# Mutating an antibody Fv against acyl-CoA dehydrogenase

The target is acyl-CoA dehydrogenase from Rhodospirillales.

Target sequence: MVGRSAVIRRQLTLAINAALGDETRYAAKLQAGGDFGAAKLAWAAIAEIRLALGSCASHDDDVYALHLGESLMDKRRDYLDLWDDPDGIGTSSFSRILDLVDSVT

Starting Fv, with heavy (H:) and light (L:) chains each numbered sequentially: VH: QVQLVQSGAEVKKPGSSVKVSCKASGYTFTDYHIHWVRQAPGQGLEWIGYIYPKVGYTEYNQNFKDKATITADESTNTAYMELSSLRSEDTAFYFCARMAGESNYWGQGTTVTVSS VL: DIQLTQSPSSLSASVGDRVTMSCKSSQSVLESYTGNNYFAWYQQKPGKAPKLLIYWASNLASGVPSRFSGSGSGTDFTLTISSLQPEDIATYYCHQYYDLYTFGGGTKLEIK

Predicted complex (target, then binder):
Amino acid sequence: MVGRSAVIRRQLTLAINAALGDETRYAAKLQAGGDFGAAKLAWAAIAEIRLALGSCASHDDDVYALHLGESLMDKRRDYLDLWDDPDGIGTSSFSRILDLVDSVT
Amino acid sequence: QVQLVQSGAEVKKPGSSVKVSCKASGYTFTDYHIHWVRQAPGQGLEWIGYIYPKVGYTEYNQNFKDKATITADESTNTAYMELSSLRSEDTAFYFCARMAGESNYWGQGTTVTVSS
Amino acid sequence: DIQLTQSPSSLSASVGDRVTMSCKSSQSVLESYTGNNYFAWYQQKPGKAPKLLIYWASNLASGVPSRFSGSGSGTDFTLTISSLQPEDIATYYCHQYYDLYTFGGGTKLEIK
Repeated sequence: MVGRSAVIRRQLTLAINAALGDETRYAAKLQAGGDFGAAKLAWAAIAEIRLALGSCASHDDDVYALHLGESLMDKRRDYLDLWDDPDGIGTSSFSRILDLVDSVT
Repeated sequence: QVQLVQSGAEVKKPGSSVKVSCKASGYTFTDYHIHWVRQAPGQGLEWIGYIYPKVGYTEYNQNFKDKATITADESTNTAYMELSSLRSEDTAFYFCARMAGESNYWGQGTTVTVSS
Repeated sequence: DIQLTQSPSSLSASVGDRVTMSCKSSQSVLESYTGNNYFAWYQQKPGKAPKLLIYWASNLASGVPSRFSGSGSGTDFTLTISSLQPEDIATYYCHQYYDLYTFGGGTKLEIK
């Protein structure tokens, strides 16, 4: 029998991967459109989100979402320290993923 | 000087496959999409797909998802397009291109002829 | 998929004429975040790769004569040649790069 924490983690992972797929398509669209500055911000946010996901892969299921939320907030801070994102193009990607994490914590 | 140089003309039999190369120079290869576009004799332009080499991200025209496979090799700055299960209708000119707003460079084209 | 419908499919005009052709997109190609229409016009002569004329709906590409202009936003776009020249004989394609990539069916331009 799969435990409740494992089910929650699996559903969260599926939702996050779908959302990242959407964010990746948007970043690619901006770059293809010649909006290179906006694309760079979008790609940089996606890269930090993927680093957060990777850093949490080994956590136990029952603490996964908590640690992922903390890692995402740390990576968002790192992103904002490096990038001037006044229109929030990369910040919105973090918010979308954090909202998914918050929905199960 | 940005250049896209494609491999030479191909003559193939129905049911076989072909792999066309597109060697890029004059820029940072991983920073830009490489697109593939075909044009059958006397016909319009048809987008096949692209690859973004930095992350290996691909997108395809739905009509080509079971026909074309686009890859890239960063060590040689070369993109590839493989067409499988060739049919006479696949006879066309095939272009690679770097298309991003004002940035627009095309390869010389590769003729692929499919005949028995 | 975003469909592009070009009209007319063929066009015949005299040297010196003002020539217009149009392209309709089934969906808006305006990127609201940046304010840019991801829309282009290409010129293609037989046996050659397409040549970019206009990007972002109205921006003239480098090296393109000033007699070419593009206008429109969202879904309705027009290419204009202010004074047709003999070297403008070509097929013209509209192109969207907002959601994947689509070319219009082309407008073949001939001189009377």

All structures and binding effects are computed, not measured, and may be mistaken.

## L:Y38N

Computationally, the L:Y38N mutant binds less well than the starting design. The tyrosine rests against target K29, G33 and D35 and hydrogen-bonds to D35. Asparagine is probably too short to do the same, although the mutant cannot be placed reliably.

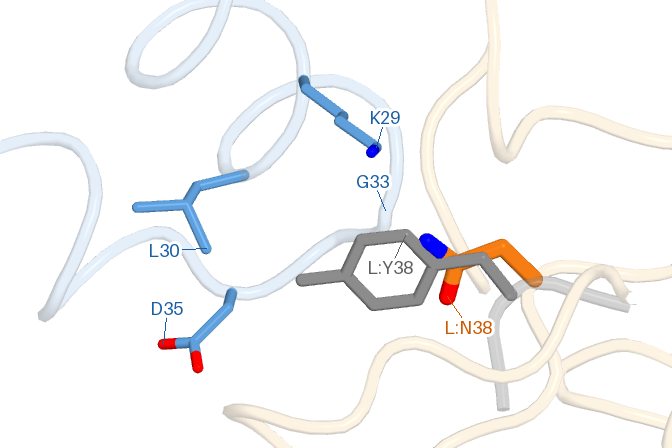
L:Y38N near target K29, G33 and D35, with the old side chain gray, the new one orange and the target residues blue. Throughout, dashed lines are the polar contacts of just the one model drawn; the text follows the consensus of the predictions, so the two can differ.

## H:Y52K

After H:Y52K, the binder is predicted to bind more loosely. The tyrosine hydrogen-bonds to target Q31 and lies against Q31 and W43. Lysine's placement is uncertain, but a flexible, charged chain is plausibly a poor substitute for a ring beside tryptophan.

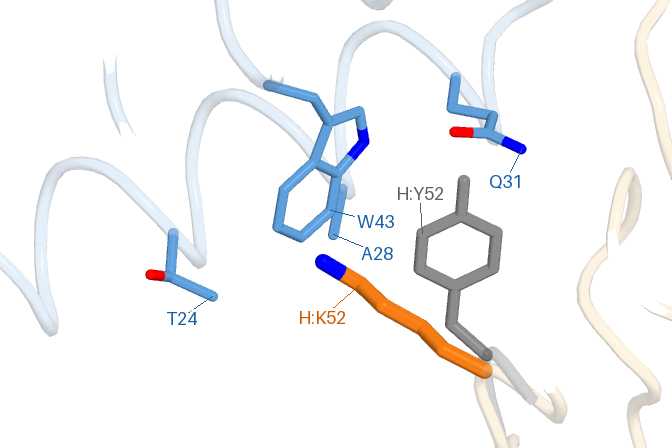
H:Y52K overlaid on the earlier pose, near target Q31 and W43.

## L:Y38D

If L:Y38D is introduced, binding is predicted to weaken greatly. No dependable pose emerges. Aspartate removes the ring, as asparagine does, and its negative charge may also repel target D35, which would explain the larger loss.

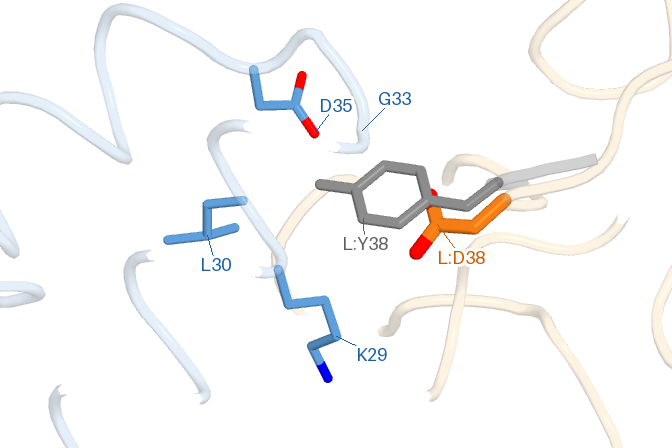
L:Y38D overlaid on the earlier pose, near target G33 and D35.

## H:D31I, H:Y32D, H:Y50D and L:E31Q

Computationally, this quadruple mutant binds far less well than the starting design. Originally, H:D31 makes a backbone hydrogen bond to target Q31, H:Y32 contacts F36, and H:Y50 grazes A28. L:E31 hydrogen-bonds to target Y26 and forms a salt bridge with K29, which neutral glutamine cannot retain. The new pose is uncertain, and no single mutation can be blamed.

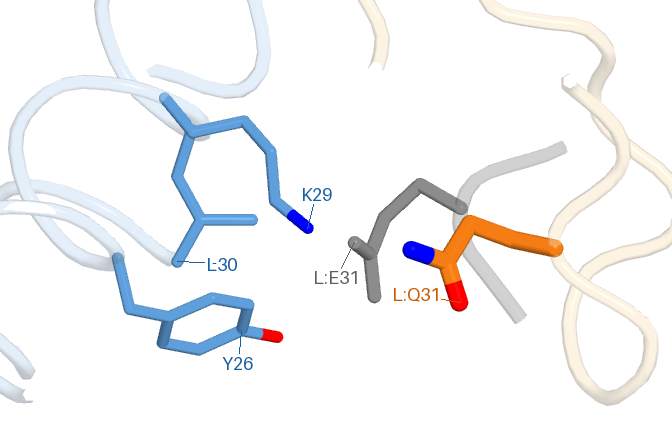
L:E31Q overlaid on the earlier pose, near target Y26, K29 and L30.

## L:N36H and L:Y38K

After L:N36H and L:Y38K, predicted binding is much looser. Both original residues hydrogen-bond to target D35. Lysine could in principle pair with that aspartate, but no reliable complex appears, suggesting that charge does not make up for the ring.

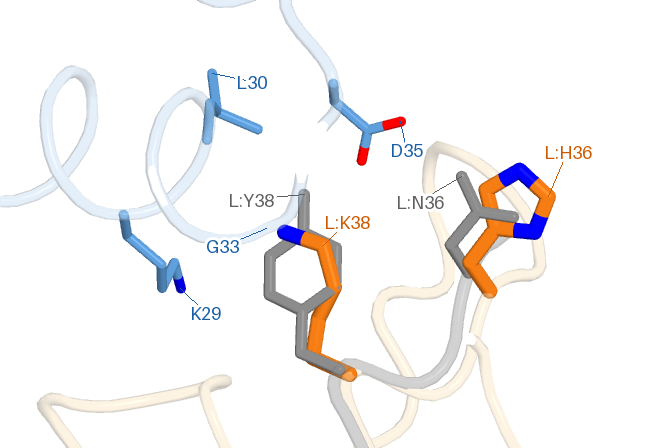
L:N36H and L:Y38K overlaid on the earlier pose, near target G33 and D35.

## L:E31Y and L:T34A

If L:E31Y and L:T34A are introduced, binding is expected to fall sharply. The pair removes both the charge that meets target K29 and the threonine that hydrogen-bonds to target D35. Either loss could matter, and the new geometry is unresolved.

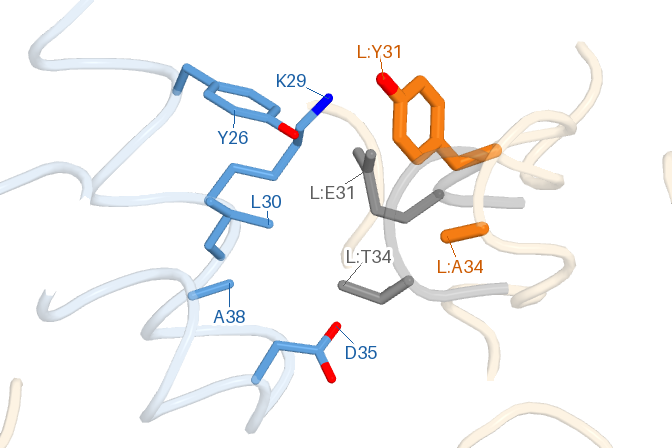
L:E31Y and L:T34A overlaid on the earlier pose, near target Y26, K29 and D35.

## L:Y33I and L:N36H

Computationally, the binder carrying L:Y33I and L:N36H compares favorably with the start and becomes the working design. Isoleucine gives up the tyrosine's contact with target D87 but keeps I89, a natural hydrophobic partner. Histidine preserves the hydrogen bond to target D35. Neither earns the credit alone, but histidine's acceptance here points toward L:Y38K as the earlier liability.

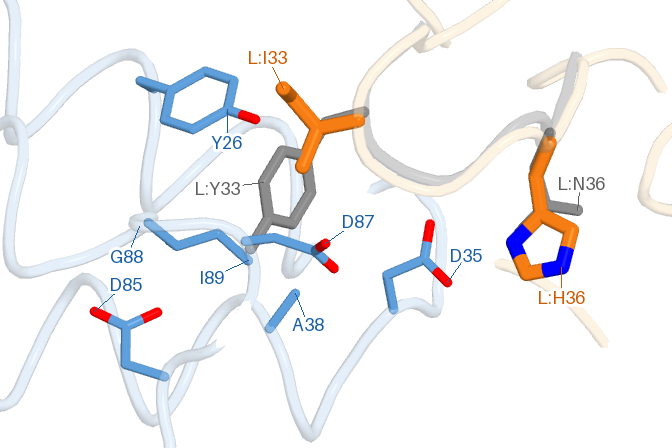
L:Y33I and L:N36H near target D35, D87 and I89.

## H:G101E, L:I33Y, L:T34L and L:Y38D

After these four mutations, the binder is expected to bind far more loosely than the working design. Beforehand, H:G101 skims target A32 to G34, L:I33 contacts I89, and L:T34 and L:Y38 hydrogen-bond to D35. The mutant has no trustworthy pose. L:Y38D, already damaging alone, may be explanation enough.

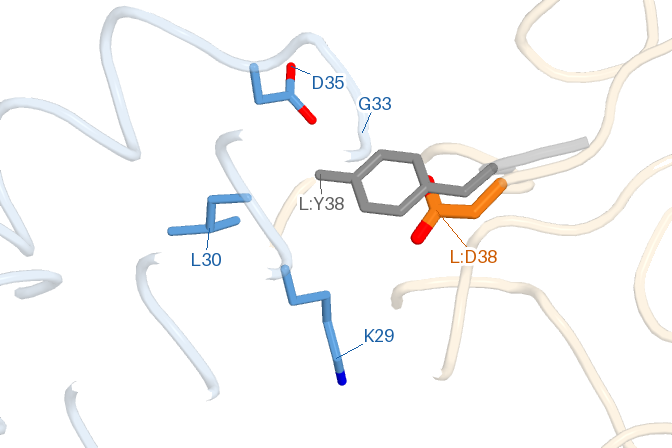
L:Y38D overlaid on the earlier pose, near target K29, G33 and D35.

## H:Y57L and L:Y98F

If H:Y57L and L:Y98F are introduced, predicted binding improves, and both are kept. H:Y57 spans target T24, R25 and A28, whereas leucine contacts only R25. L:F98 lies against target K29 just as the tyrosine does, so the hydroxyl seems dispensable.

Nearby, H:Y52 gains contact with target A28, H:K54 with W43 and H:V55 with T24, while H:H33 loses Q31 and L:Y101 loses A32. The smaller leucine may let its loop settle closer, though the two mutations are not tested separately.

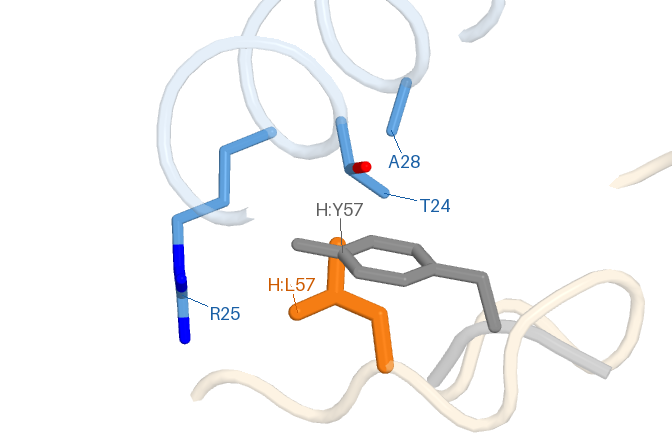
H:Y57L near target T24, R25 and A28.

## H:Y32R and L:F98W

Computationally, the binder with H:Y32R and L:F98W falls far behind the working design. Arginine still meets target F36, and tryptophan still meets K29. However, the contacts just gained by H:Y52, H:K54 and H:V55 disappear, perhaps because the new side chains shift how the Fv sits.

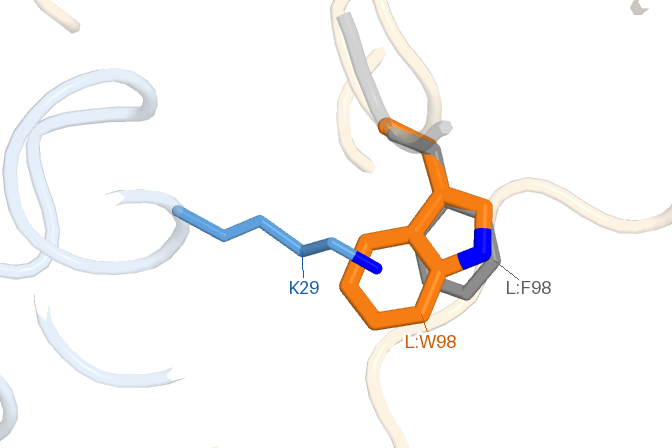
L:F98W beside target K29.

## L:Y38L and L:W56Y

After L:Y38L and L:W56Y, computed binding is much weaker. L:W56 hydrogen-bonds to the backbone of target G33 and covers G34 and D35. Glycines leave the backbone open to a broad ring, which tyrosine may replace poorly, and leucine cannot supply L:Y38's hydrogen bond. Without a credible pose, both explanations remain inferences.

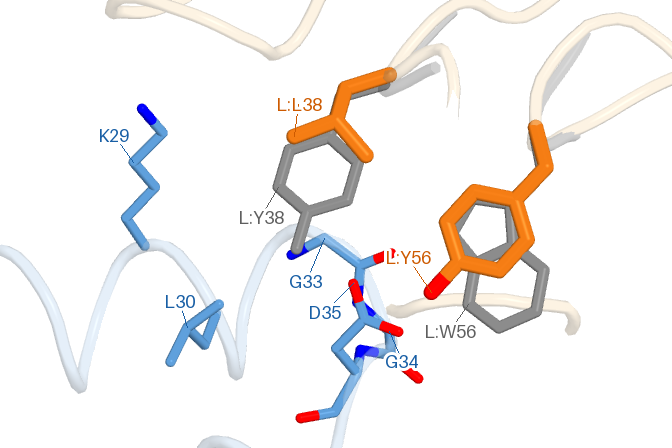
L:Y38L and L:W56Y overlaid on the earlier pose, near target G33, G34 and D35.

## H:G101H and L:Y38W

If H:G101H and L:Y38W are introduced, modelled binding weakens greatly. Both add bulk near target G33, and tryptophan lacks the tyrosine hydroxyl that suits target D35. Crowding is plausible, but the mutant's placement is too uncertain to show it.

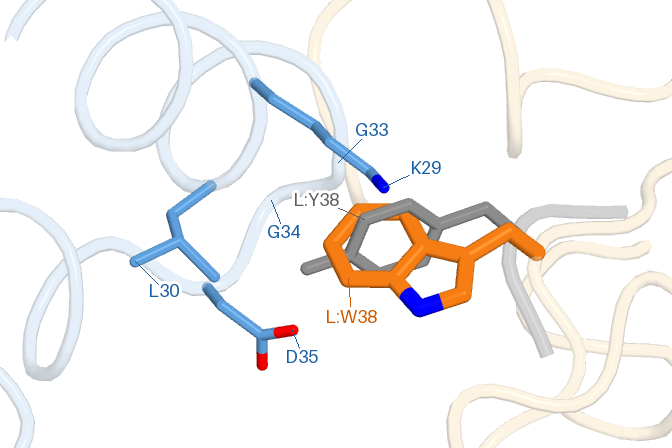
L:Y38W overlaid on the earlier pose, near target G33, G34 and D35.

## L:L30I

Computationally, the L:L30I mutant binds better and becomes the working design. Neither side chain touches the target consistently, and L:Y38 loses its contact with target K29. The contacts do not explain the gain, though the β-branched isoleucine might alter the loop's shape.

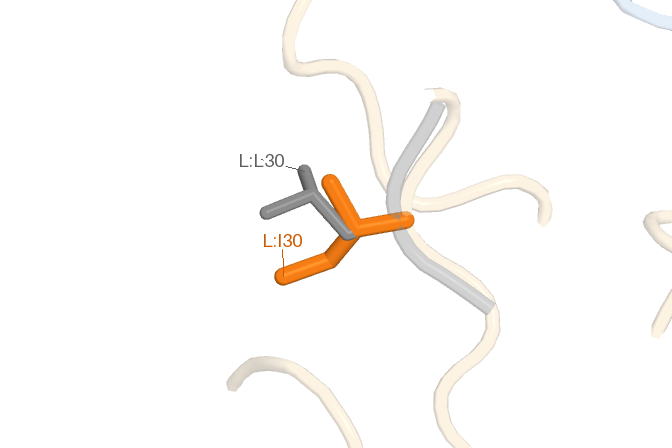
L:L30I, with no target residue close enough to draw.

## H:E59D and L:Y38P

After H:E59D and L:Y38P, the binder is expected to hold far more loosely. H:E59 only brushes target R25, whereas L:Y38 covers G33 and hydrogen-bonds to D35. No clear pose is found, but proline is the likelier cause, since it removes the aromatic side chain and constrains the backbone.

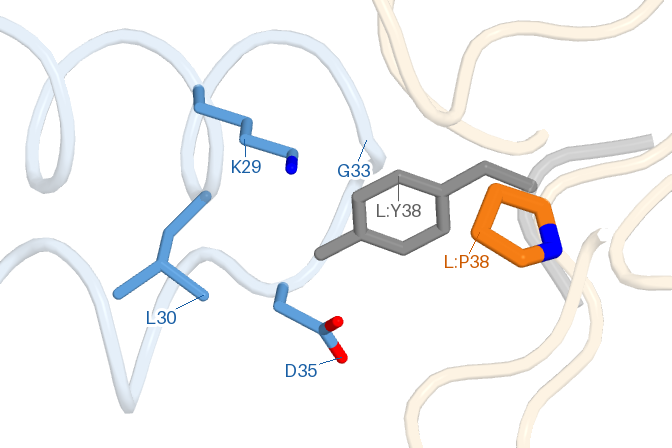
L:Y38P overlaid on the earlier pose, near target G33 and D35.

## L:S32P

If L:S32P is introduced, binding is expected to stay about the same. Neither serine nor proline makes lasting contact with the target, which fits a tolerant position. The working design keeps serine.

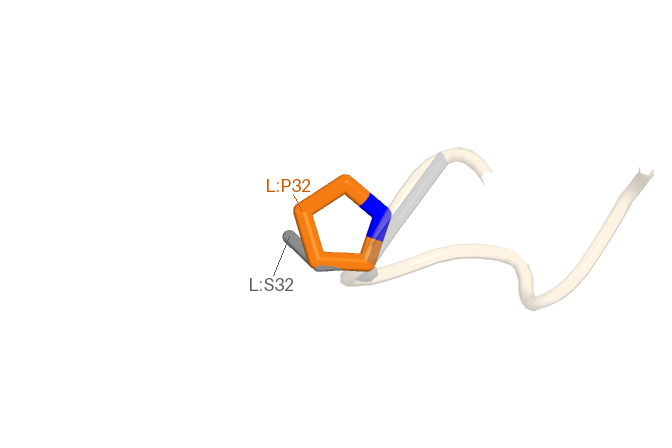
L:S32P, with no target residue near enough to show.

## H:H33L, H:A100M, H:G101Y and L:W56R

Computationally, this mutant compares very unfavorably with the working design. H:L33 only grazes target A28 and A32, where histidine sits snugly, and H:M100 keeps F36 but loses A32. H:Y101 reaches target G34 and F36, while L:R56 hydrogen-bonds to the G33 and G34 backbone and forms a salt bridge with D35.

Elsewhere, H:E59 gains a salt bridge with target R25, but H:Y32 loses F36, H:Y52 loses A28 and H:K54 loses W43. New charge pairs apparently do not repay the poorer fit against the helices.

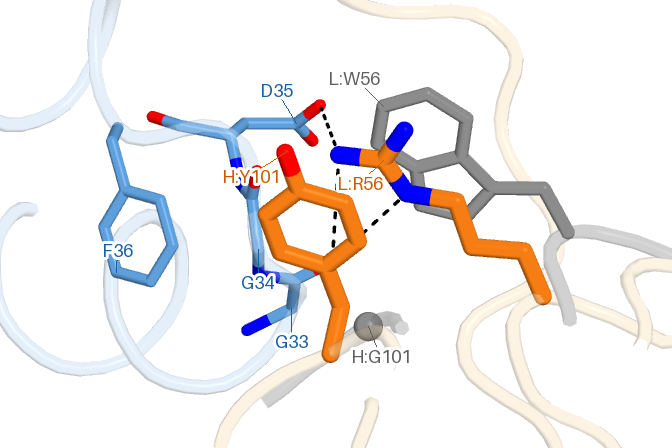
L:W56R and H:G101Y near target G33, G34, D35 and F36.

## H:D31E, H:Y32E, L:S32R and L:Y101D

After these four mutations, the binder is predicted to bind tighter, and all are carried forward. H:E31 retains the backbone hydrogen bond to target Q31, while H:E32 largely gives up the tyrosine's contact with F36. L:R32, like serine, has no stable target partner, and L:D101 loses a faint contact with A32.

L:H36 now also rests against target D35, but L:E31 comes near that same negative charge. These mixed changes do not clearly explain the improvement or single out a mutation.

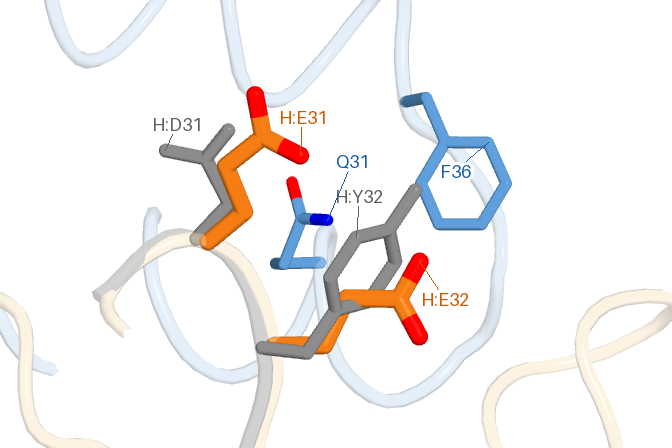
H:D31E and H:Y32E near target Q31 and F36.

## H:E31I and L:F98R

If H:E31I and L:F98R are introduced, binding is predicted to weaken, so neither is kept. The backbone hydrogen bond to target Q31 survives, and L:E31 no longer sits close to target D35. Arginine, however, scarcely reaches target K29, where phenylalanine lies against the lysine. Lost packing and repulsion between positive charges are plausible causes, although the isoleucine may contribute.

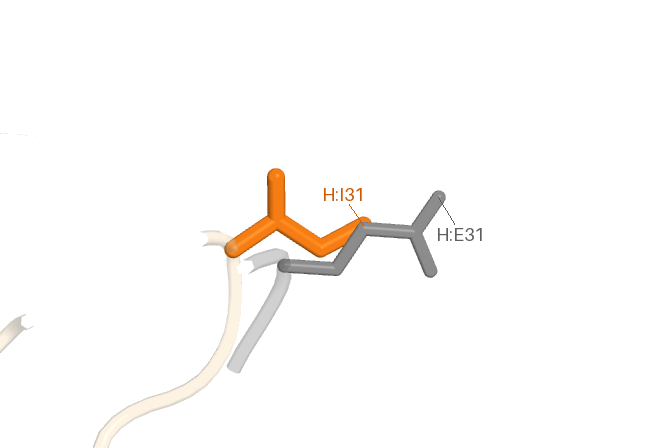
H:E31I, with no target residue within drawing range.

## The final design

The best design carries H:D31E, H:Y32E, H:Y57L, L:L30I, L:S32R, L:Y33I, L:N36H, L:Y98F and L:Y101D. It is predicted to bind far better than the start, with a confidently modelled interface.

Final sequence: VH: QVQLVQSGAEVKKPGSSVKVSCKASGYTFTEEHIHWVRQAPGQGLEWIGYIYPKVGLTEYNQNFKDKATITADESTNTAYMELSSLRSEDTAFYFCARMAGESNYWGQGTTVTVSS VL: DIQLTQSPSSLSASVGDRVTMSCKSSQSVIERITGHNYFAWYQQKPGKAPKLLIYWASNLASGVPSRFSGSGSGTDFTLTISSLQPEDIATYYCHQYFDLDTFGGGTKLEIK

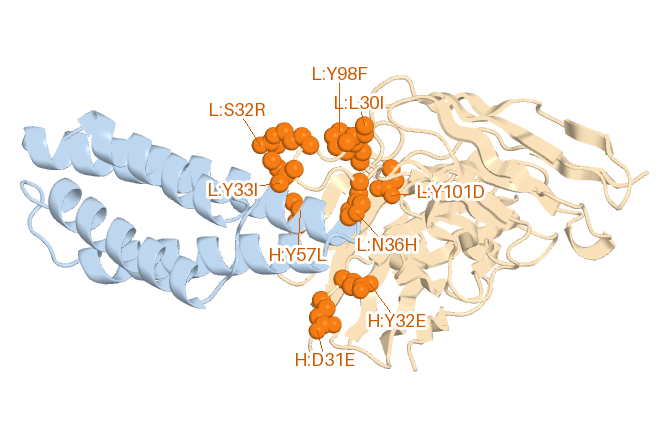
The final complex, with the target pale blue, the binder pale orange and the side chains that differ from the start as orange spheres.

## What this target wants from a binder

The predictions favor aromatic rings and hydrogen-bond donors around the target's G33–G34–D35 segment. L:T34, L:H36 and L:Y38 hydrogen-bond to D35, L:W56 bonds to the G33 backbone, and L:Y97 lies against G33. The case for tyrosine is strongest at L:38, where every replacement tried, alone or in combination, lowers predicted binding.

Along the target's helices, the predictions favor close packing: H:Y52, H:K54 and H:V55 around W43, H:H33 over A28 and A32, and the small H:A100 against A32 and F36. On the light chain, they support L:F98's ring against target K29, hydrophobic L:I33 against I89, and L:E31 as a hydrogen-bond partner for Y26. Except for H:Y52, this support comes from modelled contacts or combined mutations.

The predictions argue against replacing L:Y38, notably with aspartate, and against lysine at H:52. More tentatively, they disfavor enlarging H:G101, placing tryptophan or arginine at L:98, and trading helix packing for salt bridges. The predicted gains come mostly from changes at the edge of the interface that leave the hydrogen bonds to target D35 intact.